Scientist: A phenylalanine on a strand, flanked by an arginine and a cysteine, marks this site on the invasion associated family protein from Rhodobacterales.

The target sequence is: MLSRFTTLTLSLMLAAAAPLAAQESPDAPAEATEAPAPDAPETAPVPDLDLGEPVDDTTAAAGDEVGQPYIREEFGDWAMRCIRAPEGQADPCELYQLLLDGDGNAVAEFSVVPLPDGGEVVAGATIVAPLETLLTEALVLRVDGGEARRYPFRFCNRAGCVAQVGLTNAQVTQFKRGAAATLTMVPAAAPDQTVTLDVSLSGFTAGYEATE

The starting minibinder, of 64 residues, is: GKALLVAKLAKDENGKIIFKYSLYFDGEKVDEKYVYYDEDYDTEEEQEEVIKELLEEVKRLKNQ

A model of the two together, with the target as the first chain:
């Protein structure tokens, strides 16, 4: 019996079920969304004087408030993503890339954060893989066909399961000199198969140095 | 043997959202642990400990 866990195995086979069709709002705003269906047939125009005014929203653009993320600059296939800091502080930034499968679907996120003040670890690398990725096999990253490296999983959130590792200066240099990398993960539903994602290193050097 | 550790979001019997970690060994579920999801409380350390415990169990199972 687990410490905080109850006998949830029984509830596991609940019930579920109901196919929900709740995504389709019967109140389709067809008129508003199709505003310009062309082609009135032939007769006198009907005045269209009174469309409901949408609720205005003066929400600031992303990145204006403290704590909001924003893209500061793009470097090749990487983006510098920053968080707005309080005044008088530098915004923390990371170098970020969305990883796609061979069909163009977004699968994982890869980010690198340079760390101040030397030590053996000069940067942190984070990968967010989908929920239901096999956790018993760490993520495997290989630059250009060089040495494979493991990124062990640490925790999961709504976005996915998170793997993290520290990078030495030699490992960052390998990224700077590399042409591409591959990331390999194993889906739990098909544990005998692997998913391989391409990681572009185009722009990594410029982006990493701008993020330092 | 072959060990599979998987995490997914699920609901408990009261409708609360949980992270459910399931461990299979040689095709059989041999352990399962839950961490409650809470938007107001960071569960990363608790989840990291759960993963560590389950991976140590994998080591024990492979040594049998």
């Amino acid at each position: 019996m687990l410490s905080r866990f109850t006998t949830l195995t029984l509830s596991l086979m609940l019930a579920a079920a109901a196919p929900l069709a709740a995504q389709e709002s019967p109140d389709a705003p067809a008129e508003a969304t199709e505003a310009p269906a062309p082609d009135a047939p032939e007769t006198a125009p009907v005045p269209d004087l009174d469309l409901g005014e949408p609720v205005d929203d003066t929400t600031a653009a992303a990145g204006d408030e403290v704590g909001q993320p924003y893209i500061r600059e793009e470097f090749g296939d990487w983006a510098m993503r920053c968080i707005r800091a309080p005044e008088g502080q530098a915004d923390p930034c990371e170098l970020y890339q969305l990883l796609l499968d061979g069909d163009g679907n977004a699968v994982a996120e890869f980010s690198v954060v340079p760390l101040p003040d030397g030590g053996e670890v000069v940067a942190g690398a984070t990968i967010v893989a989908p929920l239901e990725t096999l956790l018993t096999e760490a993520l495997v990253l290989r630059v250009d066909g060089g040495e494979a490296r493991r990124y062990p999983f640490r925790f999961c959130n709504r976005a996915g399961c998170v793997a993290q590792v520290g990078l030495t200066n030699a490992q960052v240099t390998q990224f700077k000199r590399g042409a591409a990398a591959t990331l390999t993960m194993v889906p739990a539903a098909a544990p005998d198969q692997t998913v391989t994602l391409d990681v572009s290193l185009s722009g990594f050097t410029a982006g990493y140095e701008a993020t330092e | 043997g072959k060990a599979l550790l998987v995490a997914k979001l699920a609901k408990d019997e009261n409708g609360k959202i949980i992270f459910k970690y399931s461990l299979y060994f040689d095709g059989e579920k041999v352990d399962e642990k839950y961490v409650y999801y809470d938007e107001d409380y960071d569960t990363e350390e608790e989840q990291e400990e759960v993963i560590k415990e389950l991976l140590e169990e994998v080591k024990r199972l492979k040594n049998q």

How do they meet?

Colleague: All structures and binding changes here come from a computational model that judges predicted interfaces, not from measurement. The binder's first strand hydrogen-bonds to target Glu132, Leu135 and Thr136. Its second strand rests on Leu135, Cys156 and Asn157, while its helix covers Arg154 and that phenylalanine, Phe155. Mutations are always in the binder, and residues numbered above 64 are always the target's. Each variant is compared with the parent sequence, the best design so far.

Scientist: What happens with tyrosine in place of Lys2 and leucine in place of Ala3?

Colleague: The pair is predicted to be strongly deleterious. In the parent sequence, Lys2 forms a salt bridge from a loop to Asp192, and Ala3 has a backbone hydrogen bond to Thr136. Losing the charge pair may matter, but the variant cannot be placed reliably, so its contacts are unknown.

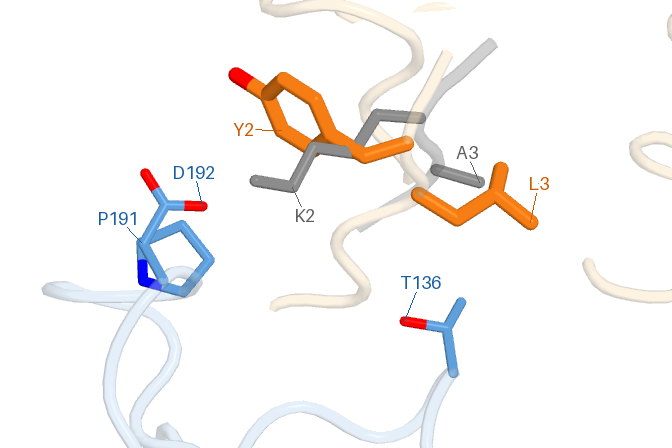
Tyrosine at 2 and leucine at 3, overlaid on the earlier pose near target Thr136, Pro191 and Asp192, with old side chains gray, new ones orange and target residues blue. Each close-up shows one of several predicted models, with close polar atoms joined by dashes; the description keeps to bonds found in a majority of the models.

Scientist: And glutamine in place of Tyr21, with methionine in place of Glu32?

Colleague: This variant underperforms badly in silico. Tyr21, on the second strand, lies against Leu135 and Cys156, whereas Glu32, on the third, has no lasting target contact. No dependable arrangement emerges, so it is only an inference that polar glutamine replaces the ring poorly on this nonpolar patch.

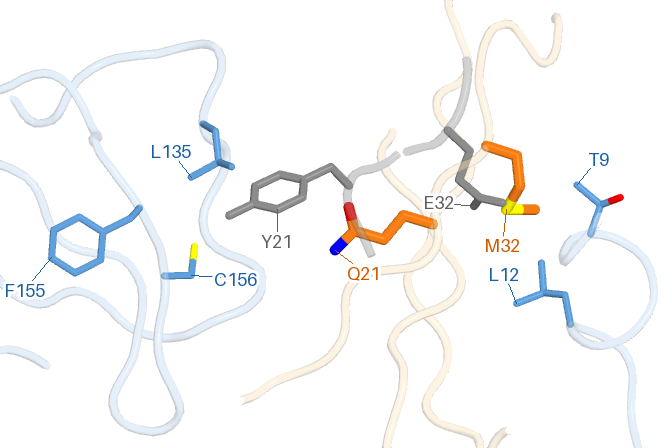
Glutamine at 21 and methionine at 32, overlaid on the earlier pose, with target Leu135, Phe155 and Cys156.

Scientist: What about phenylalanine in place of Tyr21 and lysine in place of Tyr34?

Colleague: That is predicted to be neutral, so the parent sequence stays. The binder shifts, and Phe21 keeps the contact with Leu135 but not Cys156. Position 34, on the third strand, engages the target in neither form. The hydroxyl of Tyr21 appears dispensable.

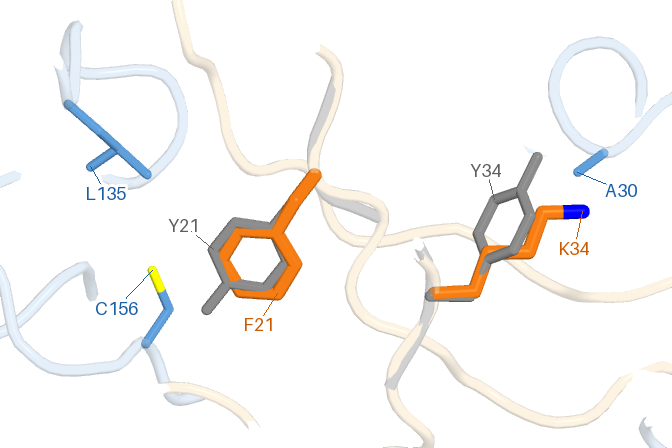
Phenylalanine at 21 and lysine at 34, with target Leu135 and Cys156.

Scientist: How does threonine in place of Ala3 fare alongside tyrosine in place of Glu44?

Colleague: Together they are predicted to impair binding. Ala3 has its backbone bond to Thr136, and Glu44, on the helix, leans on Phe155. The variant's placement is too uncertain to show what either replacement does.

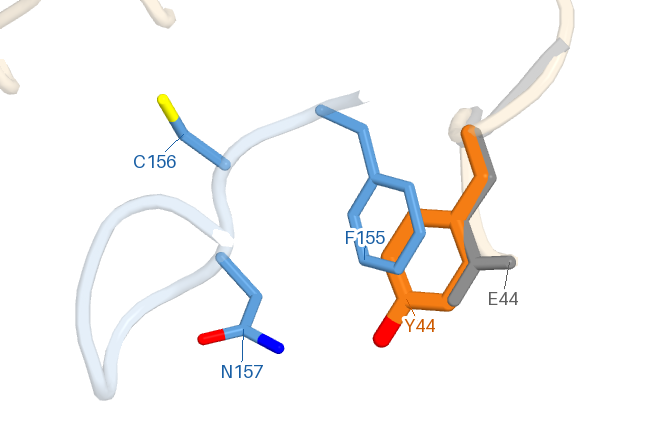
Tyrosine at 44, overlaid on the earlier pose, with target Phe155, Cys156 and Asn157.

Scientist: What follows from alanine in place of Leu4 and glutamate in place of Ile17?

Colleague: This is predicted to improve binding greatly, and it becomes the parent sequence. Ile17, on the second strand, has no stable partner, but Glu17 forms a salt bridge with Arg158 on a target loop. On the first strand, Leu4 sits against Leu134 and Pro191, while Ala4 only grazes Leu134 and Thr136. The binder moves, and its Leu9 leaves Leu131. The new charge pair is a plausible gain, and the smaller side chain may let the binder settle, but their effects cannot be separated.

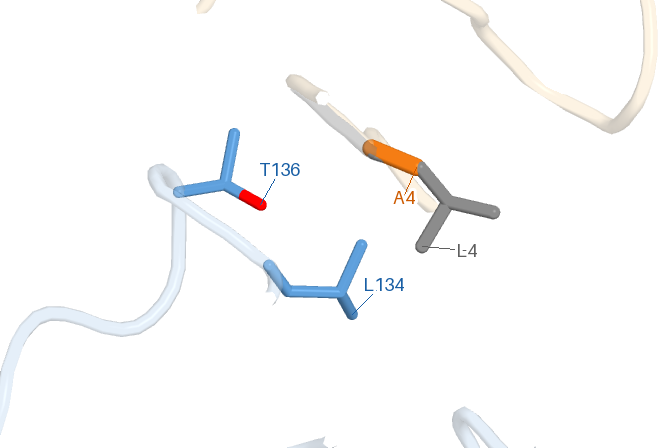
Alanine in place of Leu4, with target Leu134 and Thr136.

Scientist: And tyrosine in place of both Leu5 and Gln47?

Colleague: Binding is predicted to be severely impaired. Leu5 nestles against Leu135 and Thr136 and makes backbone hydrogen bonds to both. Gln47, on the helix, touches Phe155 and hydrogen-bonds to the Cys156 backbone. Bulky rings may crowd these close contacts, though there is no trustworthy structure to confirm it.

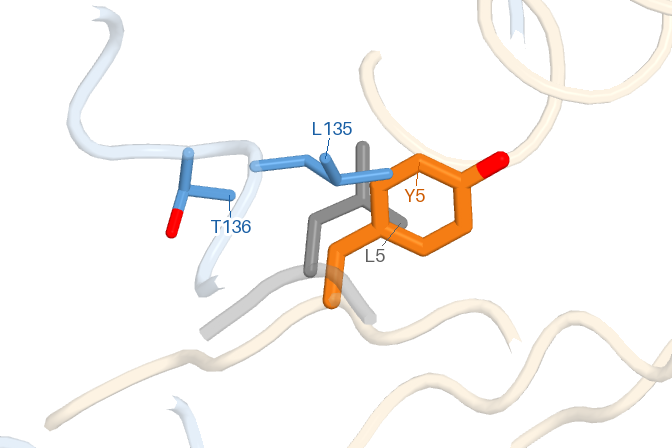
Tyrosine in place of Leu5, with target Leu135 and Thr136.

Scientist: What of asparagine in place of Val6, with methionine in place of Glu44?

Colleague: The variant underperforms in silico. Val6, on the first strand, contacts Glu132 and Ala188, and Asn6 retains only Ala188. Met44 still meets Phe155, and as the binder shifts, its Gln47 gains packing against Cys156. Asparagine generally suits strands less well than valine, which may contribute, but either mutation could be responsible.

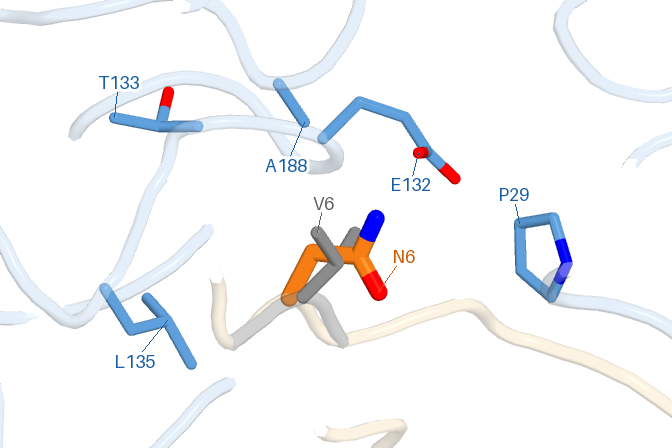
Asparagine in place of Val6, with target Glu132, Thr133, Leu135 and Ala188.

Scientist: How about glutamine in place of Glu17 and lysine in place of Leu55?

Colleague: That combination is predicted to be deleterious. The pose changes, and the salt bridge to Arg158 becomes a hydrogen bond. Leu55, on the helix, rests on Thr136, whereas Lys55 merely brushes it, along with Leu135, Pro152 and Phe153. Both the lost charge pairing and a new charge beside largely nonpolar residues could be costly.

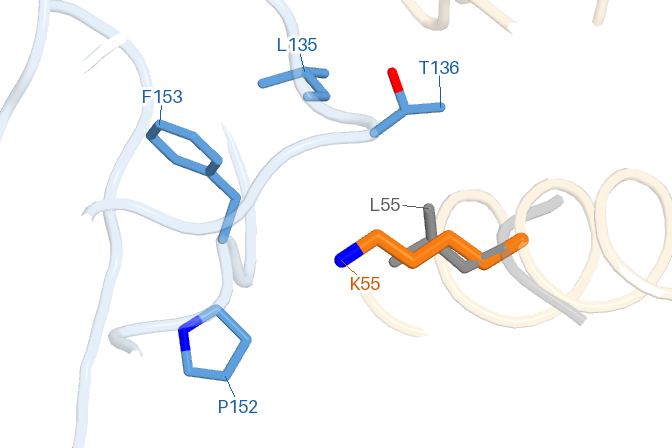
Lysine in place of Leu55, with target Leu135, Thr136, Pro152 and Phe153.

Scientist: And serine in place of Ala10, with isoleucine in place of Glu32?

Colleague: Predicted binding is essentially unchanged, and neither mutation is kept. These positions, on the first and third strands, have no persistent target contact before or after, which probably explains the tolerance.

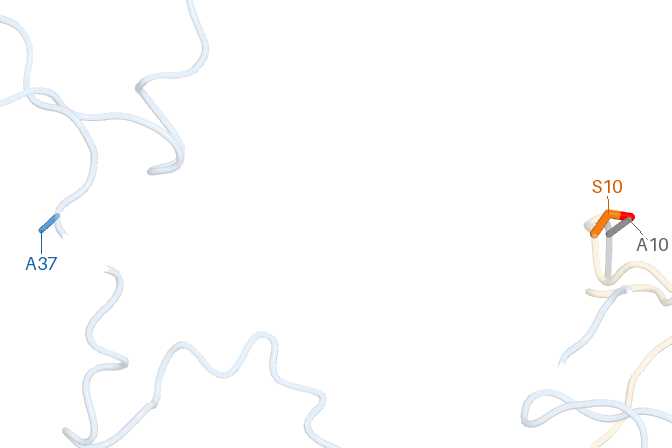
Serine in place of binder Ala10, with target Ala37.

Scientist: What does tyrosine in place of both Glu17 and Phe19 do?

Colleague: It is predicted to impair binding sharply. Tyr17 gives up the Arg158 salt bridge and finds no substitute. Nearby on the second strand, Phe19 covers Cys156 and Asn157, but Tyr19 keeps only Asn157. The binder repositions and its Tyr21 gains a hydrogen bond to the Cys156 backbone, apparently too little to compensate.

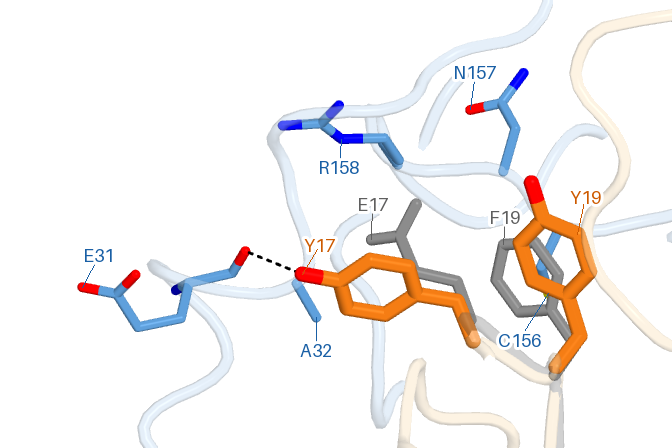
Tyrosines at 17 and 19, with target Cys156, Asn157 and Arg158.

Scientist: What about phenylalanine in place of Tyr21 and alanine in place of Val58?

Colleague: This variant outperforms the parent sequence in silico and replaces it. Phe21 again holds Leu135 and lets go of Cys156, while position 58, on the helix, skims Thr136 either way. Binder Ile51 moves its packing from Arg154 to Leu135. A more hydrophobic surround for Leu135 may help, but Phe21 is predicted neutral alongside Lys34 in the starting design, so it cannot take sole credit.

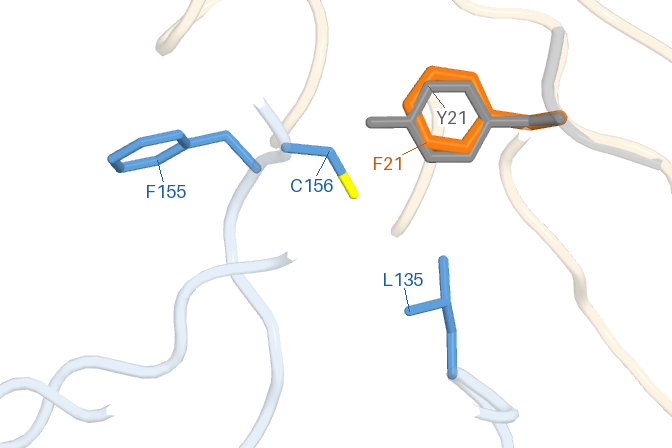
Phenylalanine in place of Tyr21, with target Leu135, Phe155 and Cys156.

Scientist: And arginine in place of Lys8, with threonine in place of Gln47?

Colleague: The prediction is neutral, so neither carries forward. Arg8 reaches Glu132, which Lys8 does not steadily do in this parent sequence. Thr47 keeps the hydrogen bond to the Cys156 backbone but loses packing against Phe155 and Cys156. Elsewhere, binder Val6 and Ala7 regain Glu132 and Phe21 meets Cys156, while Tyr37 leaves Asn157. Gains and losses may cancel.

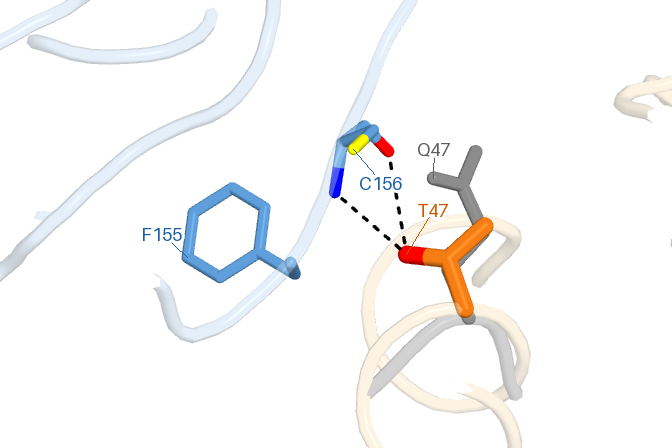
Threonine in place of Gln47, with target Phe155 and Cys156.

Scientist: How do leucine in place of Ala3 and tryptophan in place of Ile51 fare?

Colleague: They are predicted to be highly deleterious. Position 3 goes from a faint touch on Thr136 to a backbone hydrogen bond. Trp51 keeps Leu135 and spreads across Phe153 through Cys156, but binder Glu48 loses its salt bridge to Arg154, and Leu55 loses Thr136. The large ring may win its contacts at the expense of its helix neighbours, although Leu3 could share the blame.

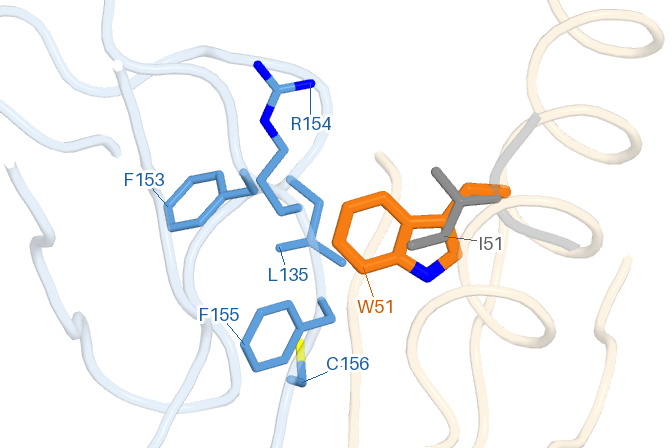
Tryptophan in place of Ile51, with target Leu135 and Phe153 through Cys156.

Scientist: What comes of tyrosine in place of Phe19 and isoleucine in place of Val35?

Colleague: In silico, the variant underperforms. Phe19 here contacts Leu131, Cys156 and Asn157, and Tyr19 again retains only Asn157. Position 35 has no steady target partner in either case. The binder shifts, gaining first-strand contacts with Glu132 and Cys156 while its Tyr37 loses Asn157. Both Tyr19 variants suggest that a hydroxyl fits this partly nonpolar spot poorly.

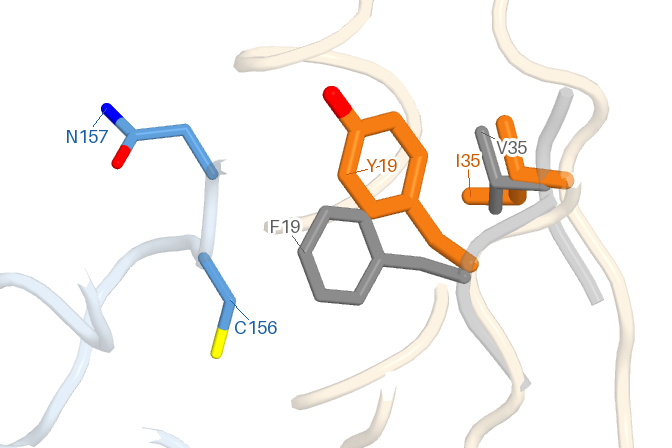
Tyrosine at 19 and isoleucine at 35, with target Cys156 and Asn157.

Scientist: And threonine in place of Gln47, with valine in place of Ala58?

Colleague: It performs about the same in silico, and the parent sequence stands. Thr47 again keeps its hydrogen bond while shedding packing, the first strand gains contacts with Glu132, and binder Tyr37 leaves Asn157. Valine, like alanine, only grazes Thr136. This hints that Ala58 contributes little to the earlier gain.

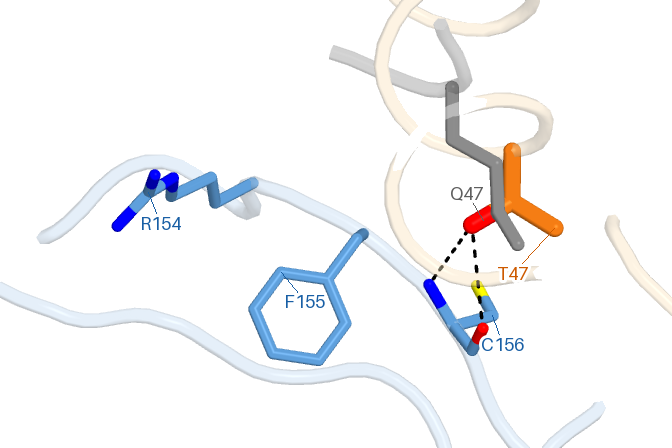
Threonine in place of Gln47, with target Arg154, Phe155 and Cys156.

Scientist: What happens with tyrosine in place of Leu5 and phenylalanine in place of Ile51?

Colleague: The pair is predicted to impair binding greatly. Tyr5 preserves the packing and the backbone bond to Leu135 but loses the bond to Thr136. Phe51 extends from Leu135 to Phe153, Arg154 and Phe155, while binder Phe21 loses Leu135. Crowding around that target leucine would fit the other variants with rings at 5 or 51.

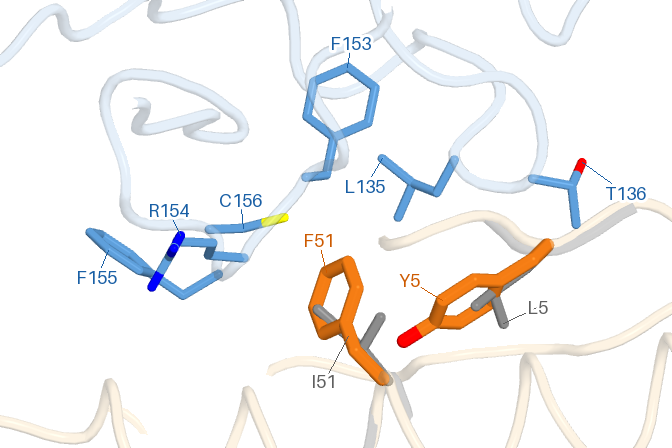
Tyrosine at 5 and phenylalanine at 51, with target Leu135, Thr136 and Phe153 through Cys156.

Scientist: How about glutamate in place of Phe19 and aspartate in place of Tyr37?

Colleague: These mutations are predicted to be deleterious. Where Phe19 lies against Leu131, Cys156 and Asn157, Glu19 only brushes Cys156, Asn157 and Arg158. In a binder loop, Asp37 loses the tyrosine's contact with Asn157, though binder Ala7 gains Cys156. Negative charge near Arg158 seems unable to replace the rings' packing.

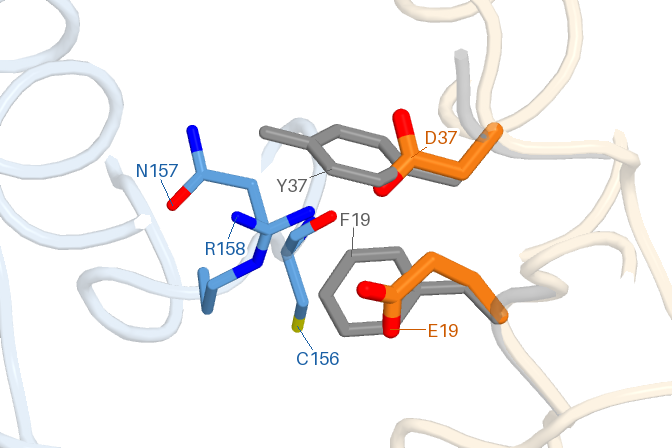
Glutamate at 19 and aspartate at 37, with target Cys156, Asn157 and Arg158.

Scientist: Which design is best overall?

Colleague: The one carrying Ala4, Glu17, Phe21 and Ala58. It far outperforms the start in silico, and its interface is predicted with confidence.

Its sequence is: GKAALVAKLAKDENGKEIFKFSLYFDGEKVDEKYVYYDEDYDTEEEQEEVIKELLEEAKRLKNQ

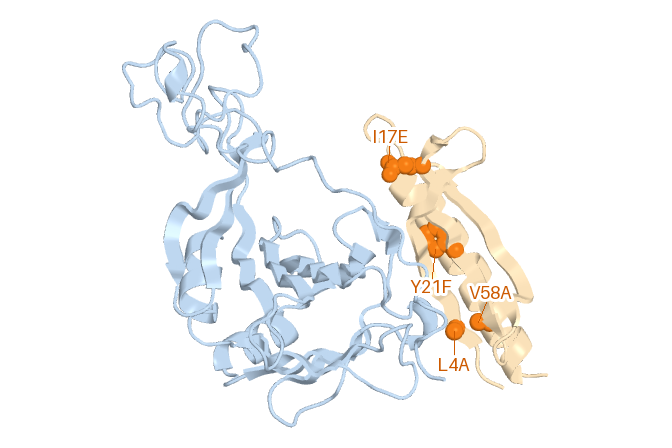
The whole final complex, with the target pale blue, the binder pale orange and side chains that differ from the start as orange spheres.

Scientist: So what does this target want from a binder?

Colleague: The predictions favor a closely fitted hydrophobic cover for target Leu135 and Thr136, supplied by binder Leu5, Phe21, Ile51 and Leu55, with backbone hydrogen bonds from Leu5. They favor phenylalanine at 19 against Leu131, Cys156 and Asn157, and acidic partners for the arginines: Glu17 for Arg158 and Glu48 for Arg154. Binder Val6, Tyr37 and Glu44 add packing, and position 47 accepts glutamine or threonine, each bonding to the Cys156 backbone.

Because the mutations come in pairs, single-position lessons remain inferences. Still, the predictions argue against aromatic bulk at 5 or 51, a hydroxyl or charge at 19, glutamine at 21, lysine at 55 and losing the acid at 17. They favor side chains that fit without displacing their neighbours over ones that simply touch more of the target.